Designing a helical minibinder against an actinomycete HD domain protein

The target is an HD domain-containing protein from Actinomycetes, and the sequence used here may be a single domain of it.

Target sequence: MRTLTLAEIETLARQAHAAQTDKAGRPYAEHLAAVAGGVERRGGTPDQIAAAWLHDAVEDDALSSDWLDSAPLTDTTKEIVRALTKRADESPQTYARRILDTPGARLVKEADLAHNADPARLAVLDEPTRTRLTAKYANMRALLGL

The binding site has two parts. One is a loop bearing K86, A88, D89, E90 and S91, which leads into a helix at P92 and Q93. The other is a helical face formed by P128, T131, R132, A135, K136 and N139. The loop thus offers acidic side chains, and the helical face offers basic ones.

The binder is a minibinder of 79 residues.

Starting sequence: MDPILKGYLKDIRKLIIKLRKLQRKLRKEKRKPDAGSKKGKKKIKKLKKKIEGTIQWILMDVRLYNKQLAEVRRRRRAQ

Folding the sequences together gives this model.
């Protein structure tokens, strides 16, 4: 069975998150596209770009974990998406270690954090929220050695 | 109260609610007739791990809260 193309994965991710907005009220697909672009700029592979589009799909219940298990995606893409998906049984330190131990996942997470922490995006939030989120992103970066 | 501190408390409260639900689930699983079976022991171990993980996420937010509290106190002393 052939795997989905990047174009098909982008379309699927946009459809899966179509009703979702980010903290600033923007369509969530803009975040996904920005992370995918950030992965590309960092020299990421097609698997890493695919994982960027899908990185929140299971986390946000936009697509099920059962879907991911059977999806026509490479094993590498699936492993990266799973590594980026927080698990209820993990501490922040264990989550970070899993990302570090999964080839290709750290680069995708770095692009994710860079977009979350983009000064232009944070500037439209109220100052208390901006300060708190900045601290949270800095803490996650530290856990990942970034 | 400082609005940044309020934000951290909101995050912490959400995690405490999650923690309480997990603790309730753990108590229910321990009372089941099959709690001592291989399957029952696996379920209990998994719930204990989820509780442990949730506590660590709470502690991370508490650490960030305390950093902000120290900053608020520093600013008040400078006034």

On the binder's first helix, P3 and I4 rest against target P128, with I4 also reaching T131. Y8 lies against R132, and D11 forms salt bridges with R132 and K136. On the second helix, K50 meets A88 and D89, Q56 meets S91, and W57 lies against K86, S91 and P92 while hydrogen bonding to the backbone of E90. Farther along, M60 touches P92 and N139, D61 pairs with K136, and L64 contacts A135 and K136.

All structures, and all gains, losses and neutral effects, are computational estimates rather than measurements. Every substitution is in the binder, and each candidate is built from and compared with the working design, the best sequence up to that point.

1. The candidate K49N/D61E is predicted to bind more tightly than the starting design. Both lysine and asparagine at position 49 only graze target D89. At position 61, glutamate adds a methylene group but keeps the negative charge and the salt bridge to target K136. With the contacts essentially unchanged, they do not explain the gain or show which substitution supplies it. Both are carried into the working design.

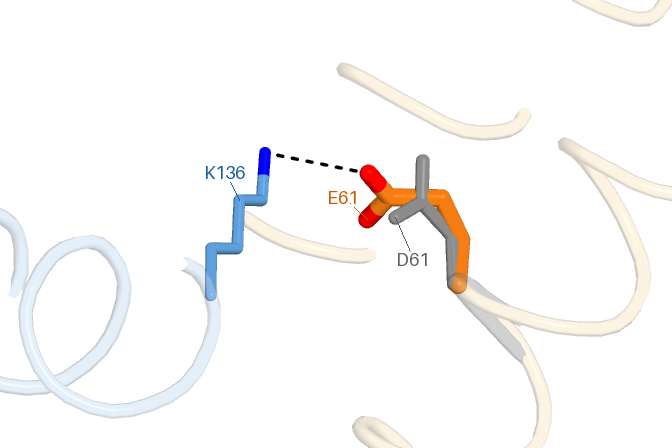
D61E is shown with target K136, with the old side chain in gray, the new one in orange and target residues in blue. These views use one predicted model apiece and draw its polar contacts as dashes; some don't hold up in repeat predictions, and the text doesn't count them.

2. K46Q/N49K is predicted to leave binding about the same. Position 46 has no stable contact with the target as either residue, and the restored K49 brushes D89 just as asparagine does. Binder Y8 picks up a contact with target K136, without evident benefit. Both substituted positions appear to be peripheral, and the working design keeps K46 and N49.

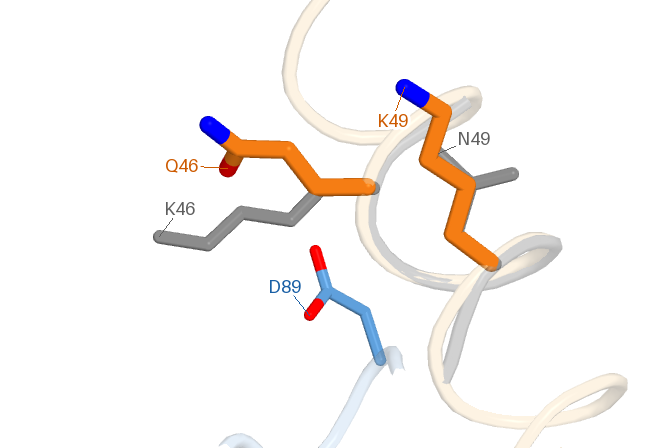
N49K and K46Q are shown with target D89.

3. I4T/G53A/E61D is predicted to improve binding. Threonine at position 4, smaller and more polar than isoleucine, keeps the contacts with target P128 and T131 and adds R132. G53 only skims the target loop from A88 to S91, whereas the methyl group of A53 settles against D89 and E90. Alanine also favors a helix more than glycine does. Position 61 returns to aspartate and still pairs with K136. The new contacts at positions 4 and 53 are plausible sources of the gain, although neither is tested alone. This candidate becomes the working design.

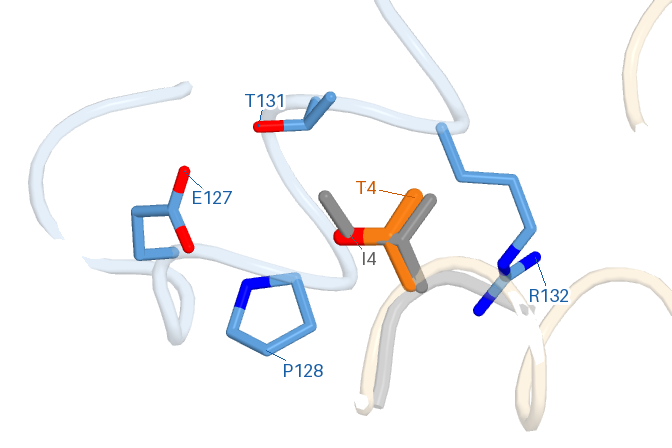
I4T is shown with target E127, P128, T131 and R132.

4. For D11E/N49S/A53L, the predicted effect is strongly negative. No reliable binding pose emerges, so the new contacts cannot be read. In the working design, D11 pairs with target R132 and K136, A53 sits against the loop, and N49 contributes little contact. A longer acid may misplace the charge, or leucine may crowd the loop, but the two possibilities cannot be separated. The candidate is discarded.

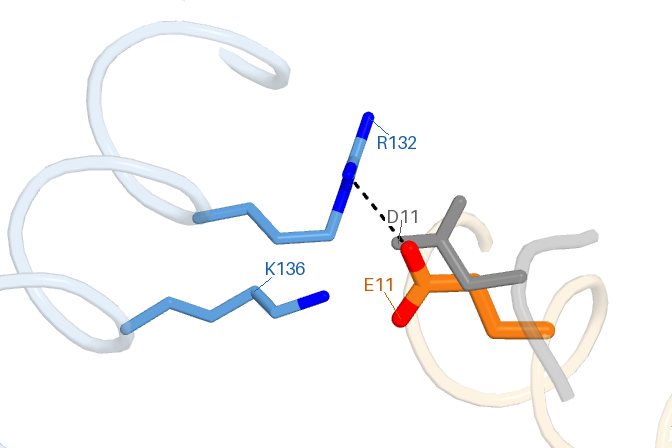
D11E is shown with target R132 and K136.

5. P3A/K50L/Q56V is predicted to bind much more weakly. A3 still touches target P128, L50 still touches A88 and D89, and V56 adds P92 to the contact that glutamine makes with S91. However, binder W57 loses its contact with target K86. Placing two hydrophobic side chains against a largely polar loop may disturb the neighboring tryptophan, though the contacts account only partly for so large a loss. None of the three is kept.

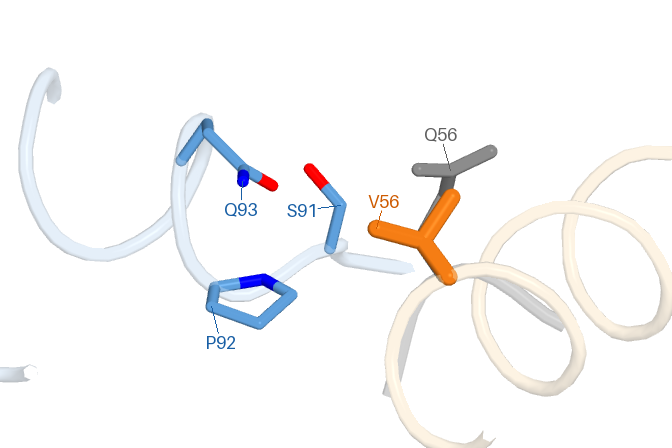
Q56V is shown with target S91, P92 and Q93.

6. D11E/M60R is predicted to impair binding. The binder adopts a different pose, in which neither new residue holds a steady contact with the target. The salt bridges from D11 to R132 and K136 are gone, as is the packing of M60 against P92 and N139. Arginine brings a positive charge to a position where methionine offers a flexible nonpolar surface, and it may be repelled by the nearby basic face. The longer acid at position 11 is also a possible cause, as in candidate 4. The working design is unchanged.

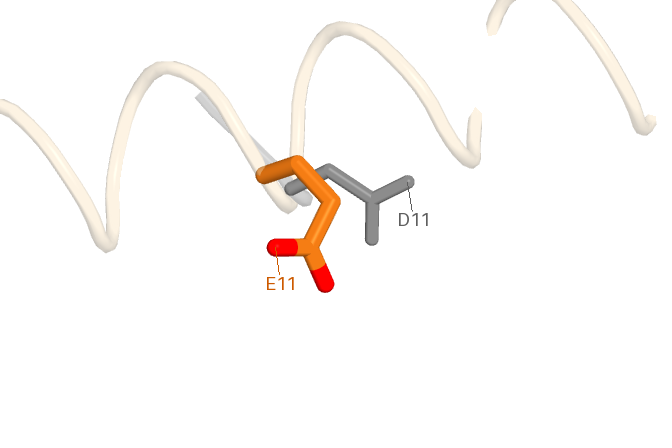
D11E is shown with the old binder laid onto the new pose, where no target residue is near enough to be drawn.

7. W57Y/D61A is predicted to destabilize the complex severely, and no dependable pose is found. The indole of W57 spans target K86, S91 and P92 and can donate a hydrogen bond to the E90 backbone. Tyrosine is also aromatic, but has a smaller ring and places its donor elsewhere. Alanine at position 61 cannot form the salt bridge to K136. Either loss could be responsible, and both W57 and D61 are retained.

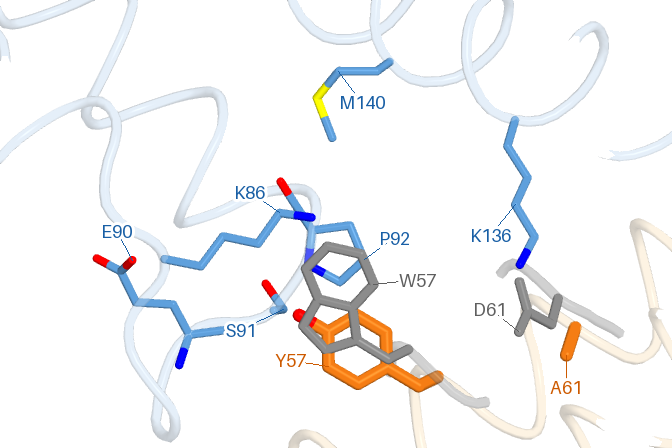
W57Y and D61A are shown with the variant laid onto the earlier design's pose, beside target K86, E90, S91, P92, K136 and M140.

8. The predicted effect of K50R/A53G/Q56L is negative and large. The model cannot place this binder with confidence. All three positions face the target loop in the working design, with K50 at A88 and D89, A53 at D89 and E90, and Q56 at S91. Glycine removes the methyl contact, leucine replaces a polar amide, and arginine keeps the charge in a bulkier form. Since earlier designs bind in the model with G53, that reversion alone is unlikely to explain the loss of the pose. The candidate is set aside.

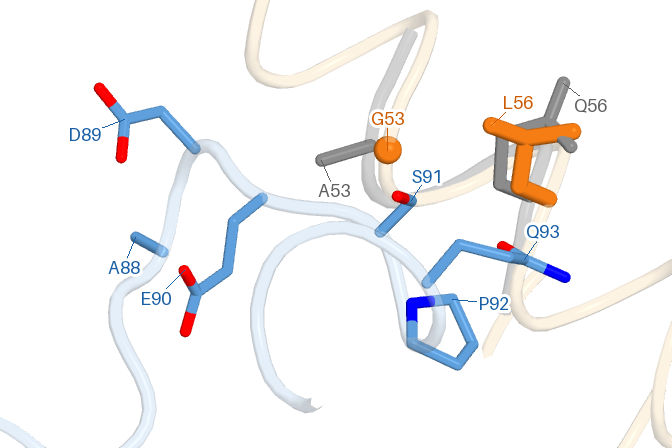
A53G and Q56L are shown with target A88, D89, E90, S91, P92 and Q93.

9. T4V/K50A/A53G is predicted to impair binding greatly. Valine has nearly the shape of threonine but lacks its hydroxyl, and it keeps target P128 and T131 while losing R132. A50 touches D89 but no longer A88, and G53 only grazes E90, S91 and P92. Binder L64 gains a contact with target A135. Thinner packing at both parts of the site is a likely explanation, and it reverses the contacts gained in candidate 3. The working design stands.

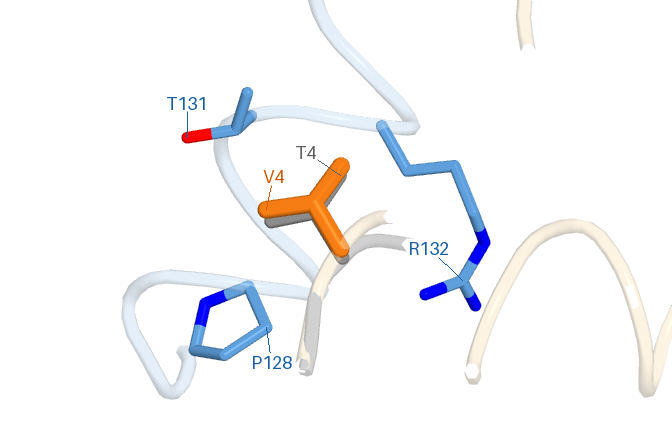
T4V is shown with target P128, T131 and R132.

10. With N49R/W57M, the binder is predicted to bind far more weakly, and its pose is uncertain. Methionine is hydrophobic, but has neither the flat ring that W57 lays against target K86, S91 and P92 nor a donor for the E90 backbone. Because N49 hardly reaches D89, the loss of tryptophan is the more likely cause, although an effect of arginine cannot be excluded. Neither substitution is adopted.

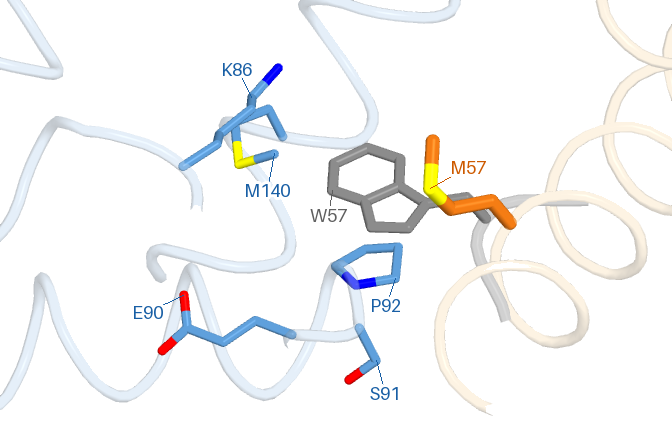
W57M is shown with the variant laid onto the earlier design's pose, beside target K86, E90, S91, P92 and M140.

11. For K25E/K50E, the predicted effect is neutral. Position 25 makes no lasting target contact before or after. E50 packs against target A88 and D89 as lysine does, even though it now has the same charge as D89. This suggests that position 50 contributes through the packing of its side chain more than through its charge. With no gain, the working design keeps both lysines.

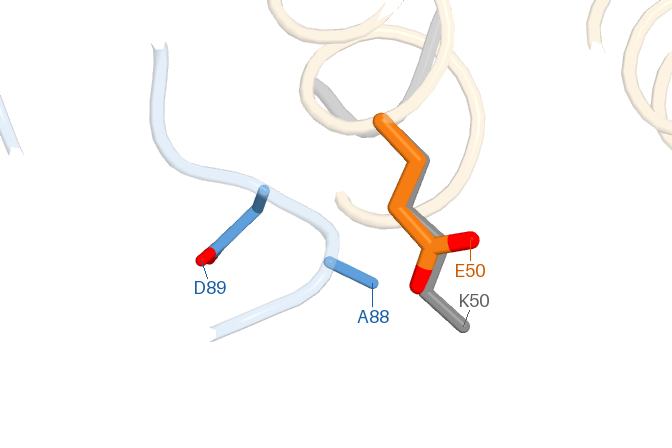
K50E is shown with target A88 and D89.

12. Y8R/A53V/L64A is predicted to destabilize the complex markedly, leaving no trustworthy pose. Each substitution has a possible cost. Arginine replaces the ring that lies against target R132 with a like charge. Valine puts a branched side chain where alanine fits against D89 and E90. Alanine at position 64 removes most of the side chain that packs against K136. Their shares of the loss are unknown, and all three are dropped.

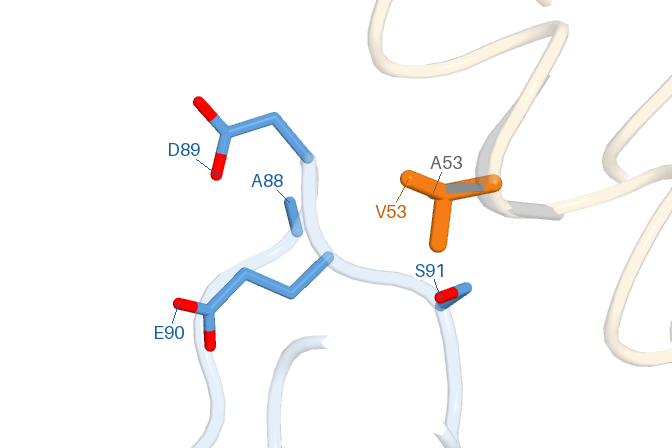
A53V is shown with the variant laid onto the earlier design's pose, beside target A88, D89, E90 and S91.

13. T4M/Y8E/N49R is predicted to bind much more weakly. This happens despite new salt bridges from E8 to target K136 and from R49 to target D89. E8 still touches R132, but without an aromatic ring, and M4 keeps only T131, losing P128 and R132. Exposed salt bridges often yield little because the charges are already well solvated, and here they may fail to repay the lost packing on the first helix. The candidate is not kept.

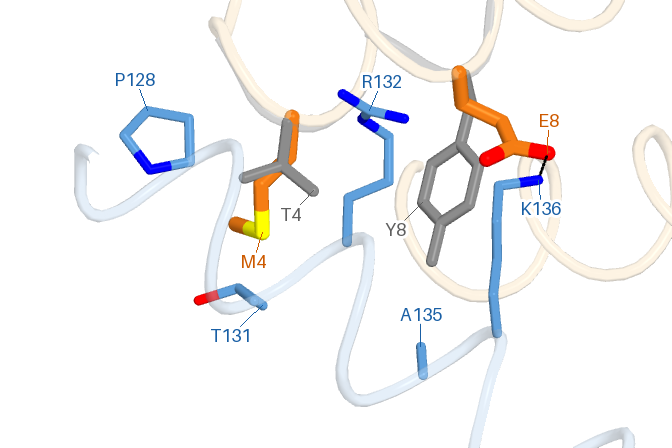
T4M and Y8E are shown with target P128, T131, R132, A135 and K136.

14. T4F/A53L has a strongly negative predicted effect. F4 contacts target E127, P128 and T131 but not R132, and L53 adds S91 to D89 and E90. Elsewhere, binder K50 loses D89 and binder M60 loses N139. The larger side chains may prop the binder away from the target, gaining contacts locally at the expense of their neighbors. The working design retains T4 and A53.

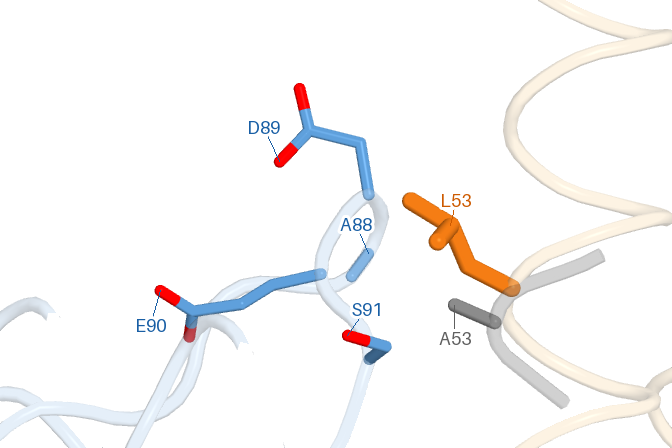
A53L is shown with target A88, D89, E90 and S91.

15. D11R/W57M/Q68H is predicted to impair binding severely. The binder shifts to another pose, with none of the three new residues in steady contact with the target. Arginine at position 11 would face the like charges of R132 and K136, while methionine again gives up the ring and hydrogen bond of W57. Q68 only brushes target T131 to begin with, so its replacement probably matters least. The candidate is discarded.

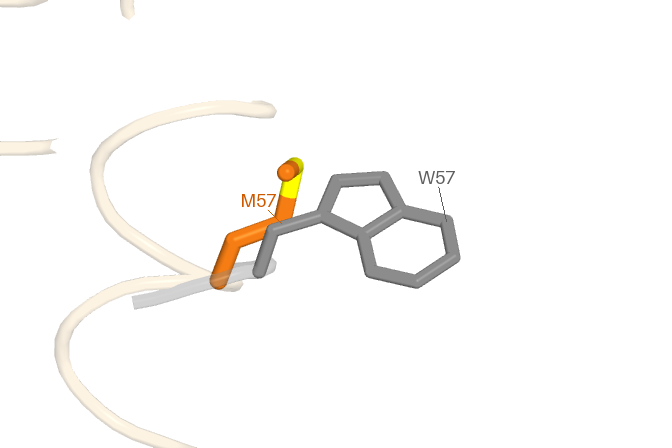
W57M is shown with the old binder laid onto the new pose, where no target residue is near enough to be drawn.

16. N49K/K50E is predicted to make little difference to binding. K49 grazes target D89, and E50 preserves the packing against A88 and D89. The result agrees with candidates 2 and 11, and suggests again that charge matters little at this edge of the interface. The working design is unchanged.

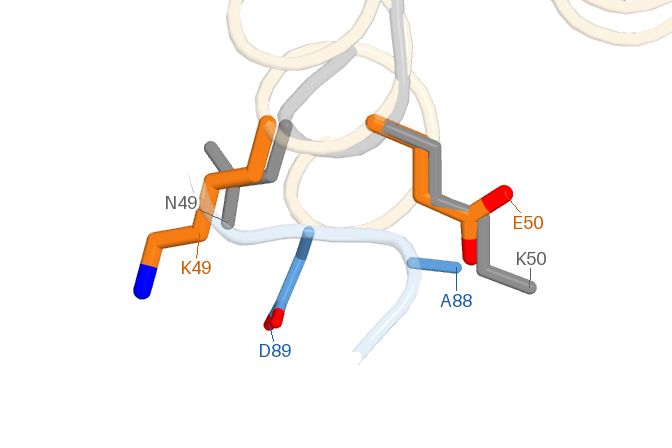
K50E and N49K are shown with target A88 and D89.

The best design overall is candidate 3, which differs from the start by I4T/K49N/G53A. It is predicted to bind much more tightly than the starting design, and its interface is modelled with confidence.

Final sequence: MDPTLKGYLKDIRKLIIKLRKLQRKLRKEKRKPDAGSKKGKKKIKKLKNKIEATIQWILMDVRLYNKQLAEVRRRRRAQ

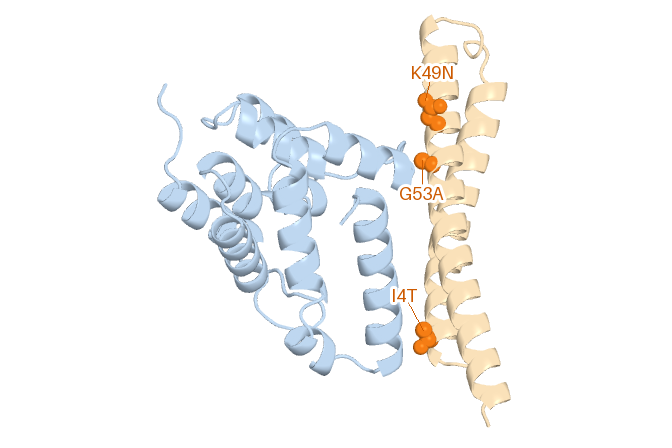
The whole final complex is shown with the target in pale blue, the binder in pale orange and the side chains that differ from the start as orange spheres.

The predictions favor a binder that holds both parts of the site, although the role of each position is inferred from substitutions made in combination. At the target loop, they favor tryptophan at binder position 57, covering K86, S91 and P92 and hydrogen bonding to the E90 backbone. Beside it, they favor the small methyl group of alanine at 53, a polar glutamine at 56 and methionine at 60. Position 50 accepts a long side chain of either charge, lysine or glutamate, and position 49 accepts asparagine or lysine.

At the target's helical face, the predictions favor acidic partners for R132 and K136, with aspartate at binder position 11 and either aspartate or glutamate at 61. The surrounding packing comes from P3, a compact threonine at 4, the ring of Y8 and the hydrophobic L64. The changes to avoid, on these predictions, are replacing W57, enlarging positions 4 or 53, making position 56 hydrophobic, bringing positive charge toward the basic face, and trading close packing for exposed salt bridges.